Student: Which surface of the target does this binder cover?

Tutor: A largely hydrophobic patch on an HD/PDEase domain-containing protein from Phycisphaerae, formed by several helices and the N-terminal loop, with charged residues around its rim. The structures and binding outcomes here are computer predictions, not measurements.

Student: The target sequence is: MTLFSADGMPGGRVVGAEGAFFQEAVNYAARAHRSQLRKDGNTPYVAHVVRCAMTVSWVFGCDDKLAILAAILHDTIEDTTTDYDDIAERFGVGVADCVAALTKNMAMPELPREREYDQRIASGPWQARLVKLADVYENLCDLGDMPAEQRAKKTSDALDRARRALKLAQGERASNAAIARGCEALEKLVATF

The starting design, a two-helix minibinder, is: QSSSSTAREFFLEYIEYVKEIIEELEEELEDGGDGEESKELKKVIQKYKNSLKSFLNIKAKGQ

The two are predicted to dock like this:
């Protein structure tokens, strides 16, 4: 059973063309992730991607439609049967490029895979770096639901990923206000650990 | 109108939609028995409540 259902949203509650794009993206992600749960075994995975998009909008103060759509869709290629063309046809090449930059190459061994992933994010659209900041931010927020015995290692791993994301975005802080706000928010959250 | 306004409005409506779903499911639970169907419904309600709590936390952090 899919927890947010294939719809995930009330029909007709958001007016305007941009609201329809956001609703379609959430509906797509809900269907693509329909059997997937967060590590707590209880929370639907689509909630993670919606929280990432909320973080971009509300916490980072970013209005960029491409960044918000990319946040909603960022795990669909990696975790589901979705490919680049599925996203490009529905949401445009810009969104597809961002999601592709955020997708690990699982055909590679882990260590070169992580380096290649960082290199793609670094060379990708700026929205990919913003979404990565939101992803690690949300994962840090989510740690409280984890059993205490496992939390120390998971916290250490999550903090390392957050520091990597900050390093990737550092060069744009002076020239991109959303990146600056995202980095600041993430640094404040990291400091609470 | 701006895209910031549209996206923020979308997420506010999404939160209200989730609240409505929880209310409808809780009414259904009150009408049901204590069998396997009610146990599964309780799990679904809890999953939506967990999601709602996290959405409200992010909304508060953005204010």
């Amino acid at each position: 059973m899919t927890l947010f259902s294939a719809d995930g949203m009330p029909g007709g509650r958001v007016v305007g063309a941009e609201g329809a794009f956001f609703q379609e993206a959430v509906n797509y992600a809900a269907r693509a992730h329909r059997s997937q749960l967060r590590k707590d075994g209880n929370t639907p995975y689509v909630a993670h991607v919606v929280r990432c998009a909320m973080t971009v909008s509300w916490v980072f103060g970013c209005d960029d439609k491409l960044a918000i759509l990319a946040a909603i869709l960022h795990d669909t290629i990696e975790d589901t049967t979705t490919d680049y063309d599925d996203i490009a046809e529905r949401f445009g090449v810009g969104v597809a490029d961002c999601v592709a930059a955020l997708t690990k190459n699982m055909a590679m061994p882990e260590l070169p895979r992580e380096r290649e992933y960082d290199q793609r994010i670094a060379s990708g659209p700026w929205q990919a770096r913003l979404v990565k900041l939101a992803d690690v931010y949300e994962n840090l927020c989510d740690l409280g639901d984890m059993p205490a015995e496992q939390r120390a290692k998971k916290t250490s791993d999550a903090l390392d990923r957050a520091r990597r994301a900050l390093k990737l975005a550092q060069g744009e802080r002076a020239s991109n206000a959303a990146i600056a706000r995202g980095c600041e928010a993430l640094e404040k959250l990291v400091a609470t650990f | 109108q701006s895209s910031s306004s549209t996206a923020r409005e979308f997420f506010l409506e999404y939160i209200e939609y989730v609240k409505e779903i929880i209310e409808e499911l809780e009414e259904e639970l009150e009408d049901g028995g204590d069998g396997e169907e009610s146990k599964e419904l309780k799990k679904v309600i809890q999953k939506y409540k967990n999601s709602l709590k996290s959405f409200l936390n992010i909304k508060a952090k953005g204010q």

What does the first step, Y17R/K59R, do?

Tutor: It is predicted to be helpful. Binder Tyr17 lies against target Met9 and Pro10, whereas Arg17 only grazes target Arg13. Binder Arg59 rests on target Trp58 as the lysine does, and binder Lys47 picks up target Pro44. These contacts do not clearly explain the gain, but both mutations enter the incumbent, the best design so far.

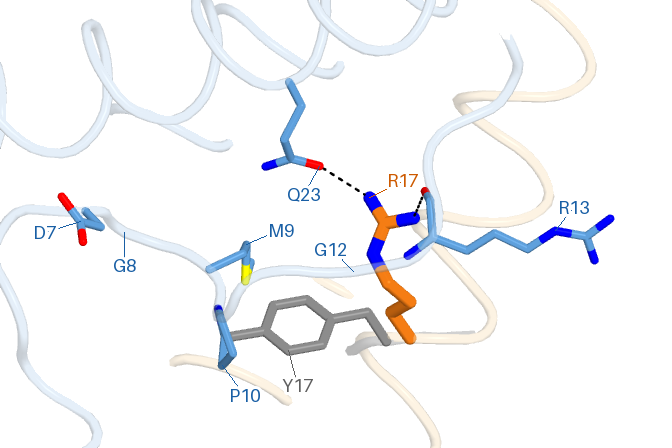
Y17R near target Met9, Pro10 and Arg13, with the old side chain gray, the new one orange and target residues blue. Only one of the repeated predictions is pictured each time, with dashes for its possible hydrogen bonds; a bond that most other predictions lack is treated as absent in the text.

Student: What about E40I/Y48S in the second helix?

Tutor: Predicted affinity decreases sharply. Binder position 40 has no lasting target contact with either residue. Binder Tyr48 leans on target Met9, while Ser48 loses touch and the binder shifts. Serine is probably too short to reach this loop, though the mutations are not tested separately.

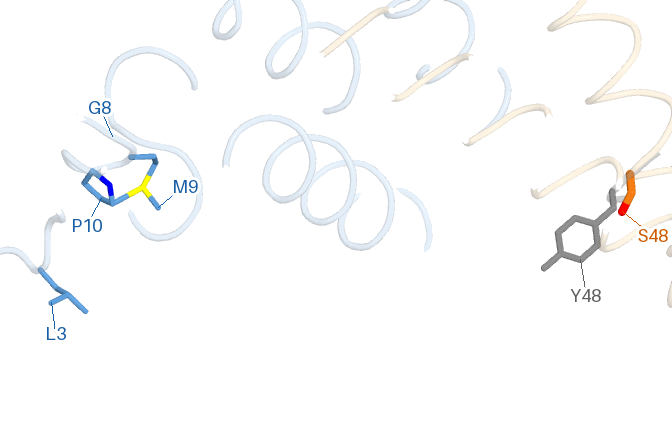
Y48S beside target Leu3, Gly8, Met9 and Pro10.

Student: And F11L/I21V, which keeps both positions hydrophobic?

Tutor: That is predicted to be harmful. Binder Phe11 nestles among target Val50, Ala53, Met54, Ser57, Trp58 and Ile68, and leucine retains only Ala53, Met54 and Trp58. Shortening binder Ile21 also gives up target Pro10. Both smaller side chains seem to leave hydrophobic surface uncovered.

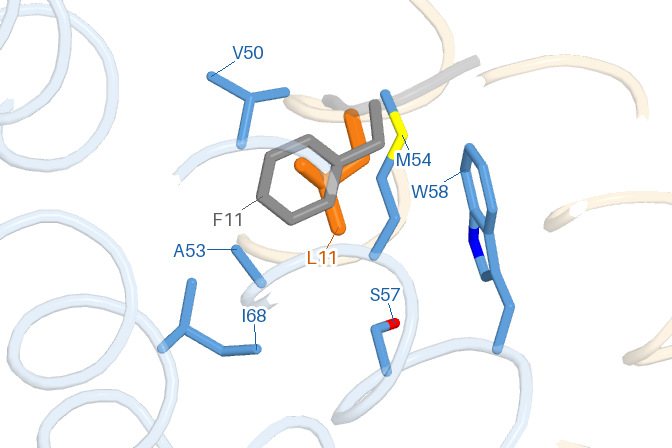
F11L among target Val50, Ala53, Met54, Ser57, Trp58 and Ile68.

Student: How does R8Y/I15A fare?

Tutor: It is predicted to destabilize the complex severely. In the incumbent, binder Arg8 hydrogen-bonds to the backbone of target Ser57 and lies along Trp58, while binder Ile15 covers target Met54 and Trp58. The variant cannot be placed reliably, so its contacts are unknown. Tyrosine may miss the hydrogen bond, and alanine offers little hydrophobic bulk.

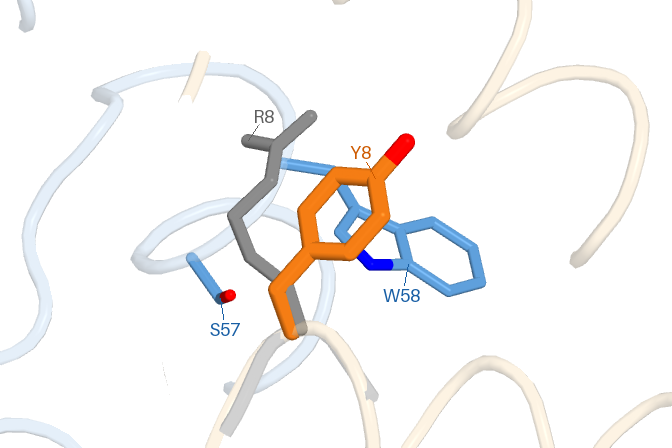
R8Y with target Ser57 and Trp58.

Student: What happens with S5K/S54W?

Tutor: Predicted affinity falls steeply. Binder Ser5 brushes target Ser57 and Asp63, and Lys5 holds neither. Binder Ser54 makes a backbone hydrogen bond with target Arg51; Trp54 instead presses against Arg51, Glu138 and Cys141. The binder shifts, and its Ile15 leaves target Met54. The bulky ring may win new contacts at the cost of the original fit.

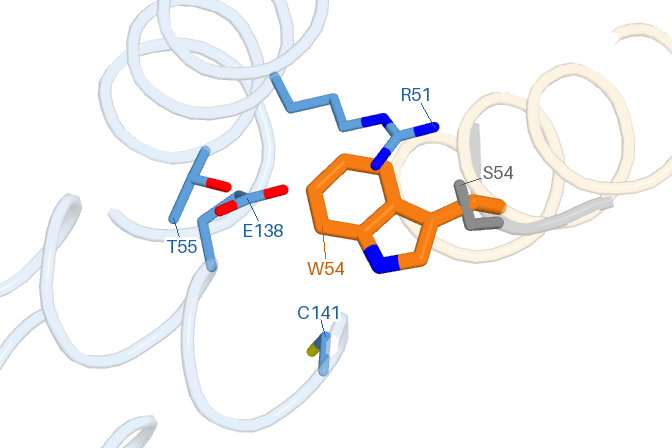
S54W near target Arg51, Glu138 and Cys141, with the old binder laid onto the new pose.

Student: Next is E13T/R59Q.

Tutor: This pair is predicted to be harmful. Binder Glu13 forms a salt bridge with target Arg13, whereas threonine merely skims target Val14 and Val15. Binder Gln59 still meets target Trp58. Losing the bridge with little in return could explain the decrease, but the glutamine may contribute too.

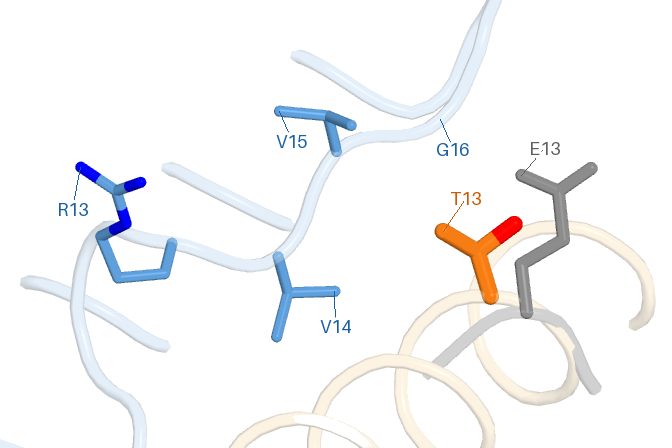
E13T beside target Arg13, Val14 and Val15.

Student: And A7V/R8W?

Tutor: It is predicted to be very harmful. No dependable binding arrangement emerges. In the incumbent, binder Ala7 fits against target Phe22 and Ile68, where a branched valine may be crowded. Tryptophan at binder position 8 may also forfeit the arginine's hydrogen bond to target Ser57.

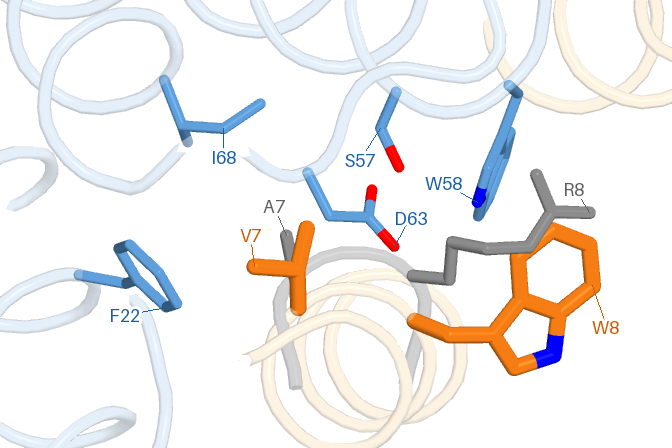
A7V and R8W with target Phe22, Ser57, Trp58 and Ile68.

Student: What does S5T/K47V do?

Tutor: Predicted affinity increases. Binder Thr5 has no persistent contact, where serine has only glancing ones. At binder position 47, lysine touches target Pro44 and valine touches target Asn42. A few contacts disappear elsewhere, so the reason for the gain is unclear. Both mutations are carried forward.

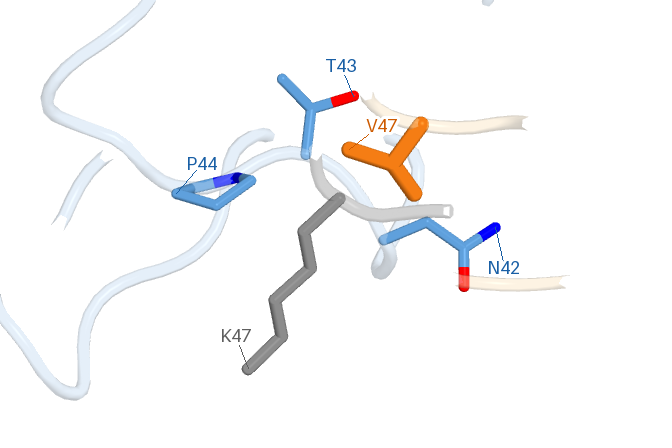
K47V next to target Asn42, Thr43 and Pro44.

Student: How about Y14H/L25T?

Tutor: A large decrease in affinity is predicted. Binder Tyr14 spans target Met9 and Val50, but histidine reaches only Pro10. Binder Leu25 touches target Met1, which threonine lets go. Both replacements are smaller and more polar, probably a poor match for these greasy partners.

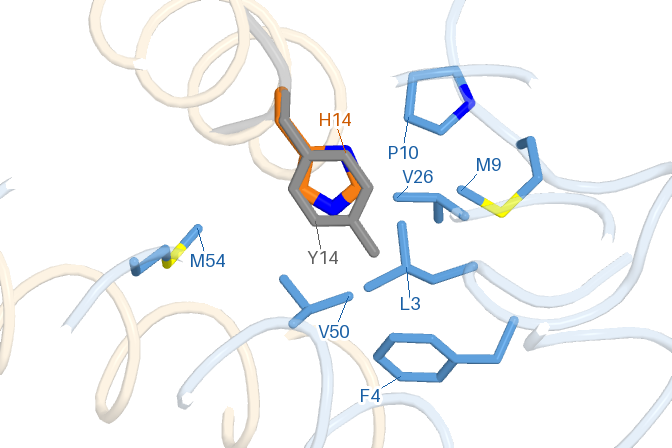
Y14H among target Phe4, Met9, Pro10 and Val50.

Student: Then comes R8Q/E13F.

Tutor: This step is predicted to stabilize the complex. Binder Gln8 keeps the hydrogen bond to target Ser57 and the contact with Trp58, while giving up the arginine's salt bridge to Asp63. Binder Phe13 trades target Arg13 for Val15, a hydrophobic partner that its ring may cover better than threonine can. Binder Tyr14 also gains packing and a backbone hydrogen bond with target Phe4. Neither mutation can take sole credit, and both join the incumbent.

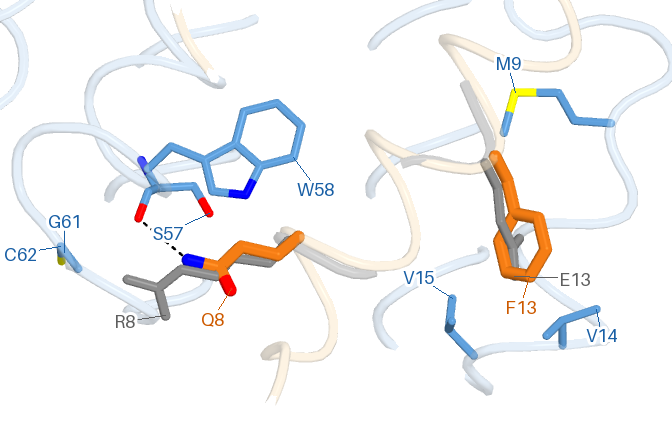
R8Q and E13F with target Val14, Val15, Ser57 and Trp58.

Student: What is the prediction for Y48W/F55P?

Tutor: Affinity is expected to decrease drastically. The variant has no trustworthy placement. In the incumbent, binder Tyr48 lies against target Met1, Leu3 and Phe4 and hydrogen-bonds to the Phe4 backbone. Binder Phe55 covers target Phe4, Val50, Arg51 and Met54. Tryptophan lacks the tyrosine hydroxyl, while proline removes an aromatic ring and may disrupt the helix.

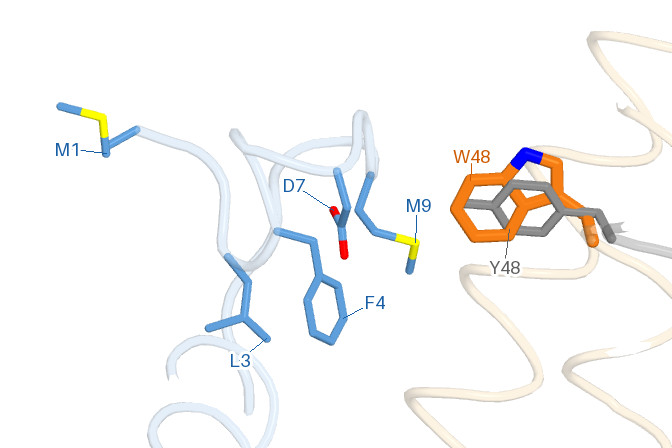
Y48W beside target Met1, Leu3 and Phe4.

Student: And F11V/Y48M?

Tutor: That is predicted to destabilize the complex greatly. Again the binder's position is uncertain. Valine is smaller even than leucine, so it probably underfills the site of binder Phe11 between target Ala53, Trp58 and Ile68. Methionine at binder position 48 is hydrophobic but lacks a hydroxyl to offer the target Phe4 backbone.

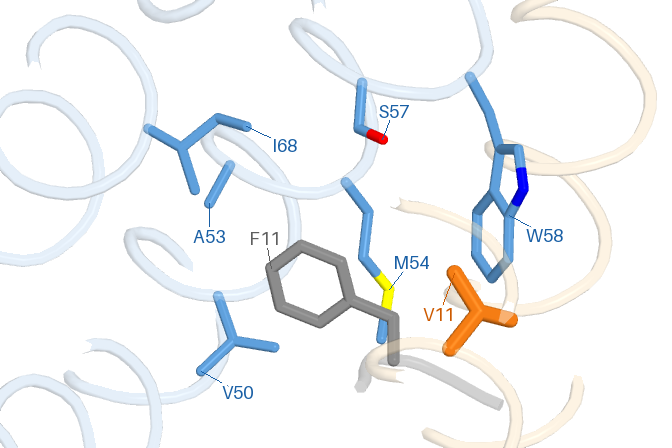
F11V among target Ala53, Met54, Trp58 and Ile68, with the variant laid onto the earlier design's pose.

Student: Where does Q8K/K61R leave things?

Tutor: It is predicted to be harmless, with affinity about unchanged. Like glutamine, binder Lys8 hydrogen-bonds to target Ser57 and lies along Trp58, and it adds a salt bridge to Asp63. Binder position 61 only skirts target Val59, Tyr137 and Cys141 with either residue. The bridge seems to add little, and the incumbent stays.

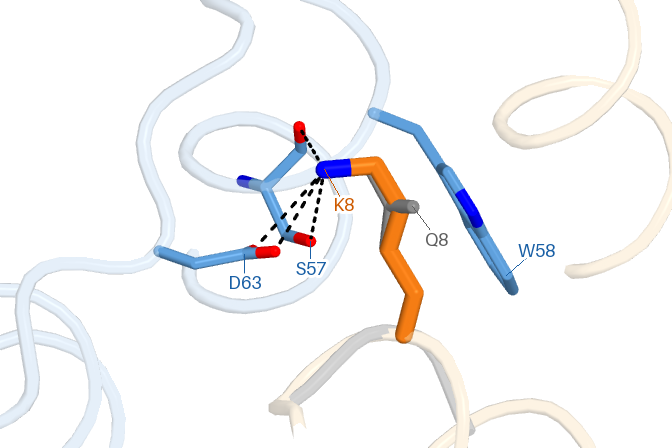
Q8K with target Ser57, Trp58 and Asp63.

Student: What about L12F/Y14E?

Tutor: Predicted affinity drops a long way. Binder Leu12 sits against target Trp58, which phenylalanine hardly reaches. Binder Tyr14 hydrogen-bonds to target Phe4 and contacts Phe4, Ala6, Val50 and Met54; glutamate abandons these and just grazes Gln23. Binder Arg17 also loses target Met9 and its hydrogen bond to the Asp7 backbone. A negative charge likely suits this hydrophobic site poorly.

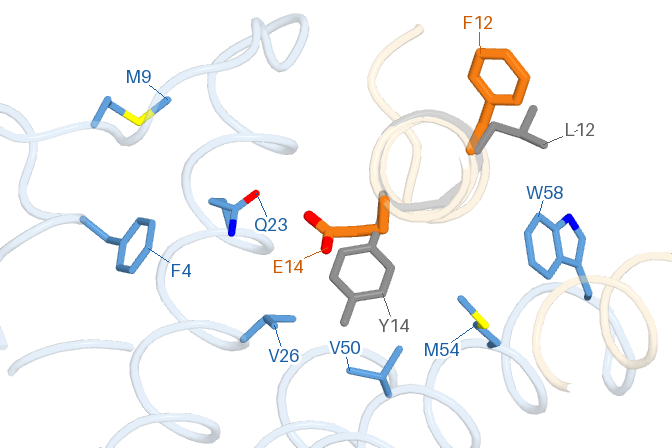
Y14E and L12F with target Phe4, Gln23, Val50, Met54 and Trp58.

Student: How does I15T/Q63R turn out?

Tutor: The pair is predicted to be strongly harmful. Binder Ile15 covers target Met54 and Trp58, but Thr15 holds no contact and the binder sits differently. Binder position 63 has no regular partner before or after. That points toward the loss of isoleucine, as the alanine variant also suggests, though neither step isolates it.

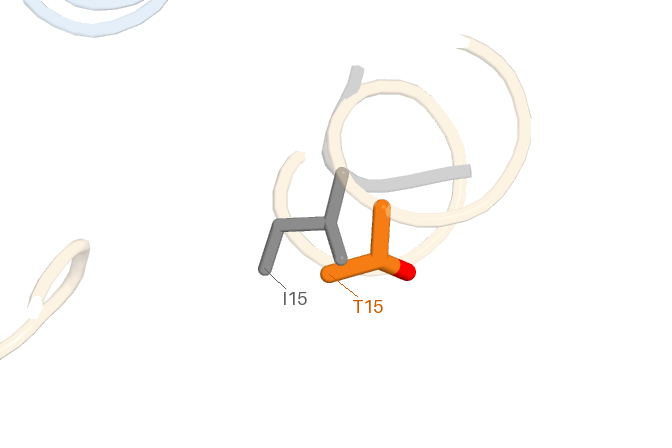
I15T, with the old binder laid onto the new pose and no target residue near enough to draw.

Student: And A7H/Y14F?

Tutor: Marked destabilization of the complex is predicted. The binder cannot be positioned with confidence. Histidine may be too large for the place of binder Ala7 against target Phe22 and Ile68. Phenylalanine keeps the ring of binder Tyr14 but lacks the hydroxyl that probably bonds to the target Phe4 backbone. Either could be responsible.

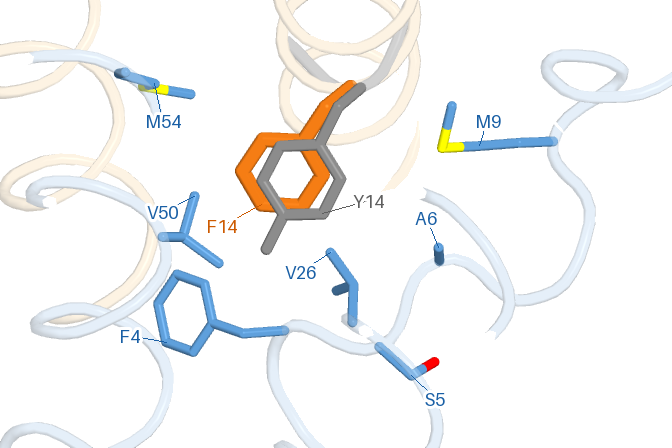
Y14F near target Phe4, Ala6, Val50 and Met54, with the variant laid onto the earlier design's pose.

Student: Which design is best overall?

Tutor: The one carrying S5T/R8Q/E13F/Y17R/K47V/K59R. Its predicted affinity is far above the starting design's, and its interface is modelled with confidence.

Its sequence is: QSSSTTAQEFFLFYIERVKEIIEELEEELEDGGDGEESKELKKVIQVYKNSLKSFLNIRAKGQ

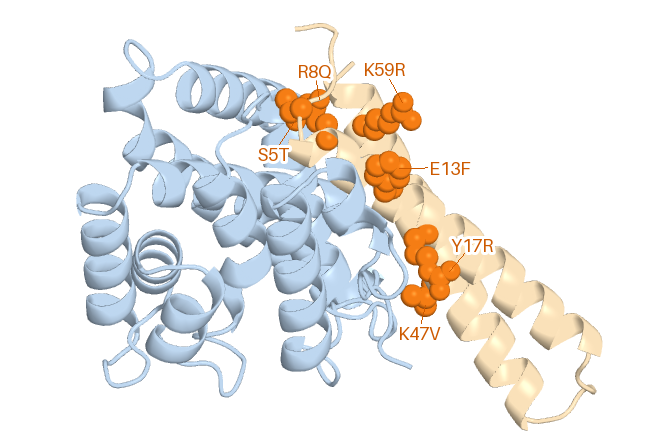
The whole final complex, with the target pale blue, the binder pale orange and side chains that differ from the start as orange spheres.

Student: So what does this target want from a binder?

Tutor: The predictions favor a core of large hydrophobic side chains, bearing in mind that every mutation comes paired with another. Binder Phe11 and Ile15 cover target Met54 and Trp58, flanked by binder Leu12 and Phe55. Binder Phe10, never varied, covers target Phe22 and Val26. Tyrosines at binder positions 14 and 48 supply both packing and hydrogen bonds to the target Phe4 backbone.

Toward the rim, they favor a small residue at binder position 7 and a flexible hydrogen-bond donor at 8, such as glutamine or lysine, for target Ser57. The best design also places phenylalanine at 13 against target Val15, arginine at 17 and 59, and valine at 47. They argue against shrinking the core residues or making them more polar, replacing either tyrosine, putting bulky rings at binder positions 7, 8 or 54, and placing proline in the contact helix at 55.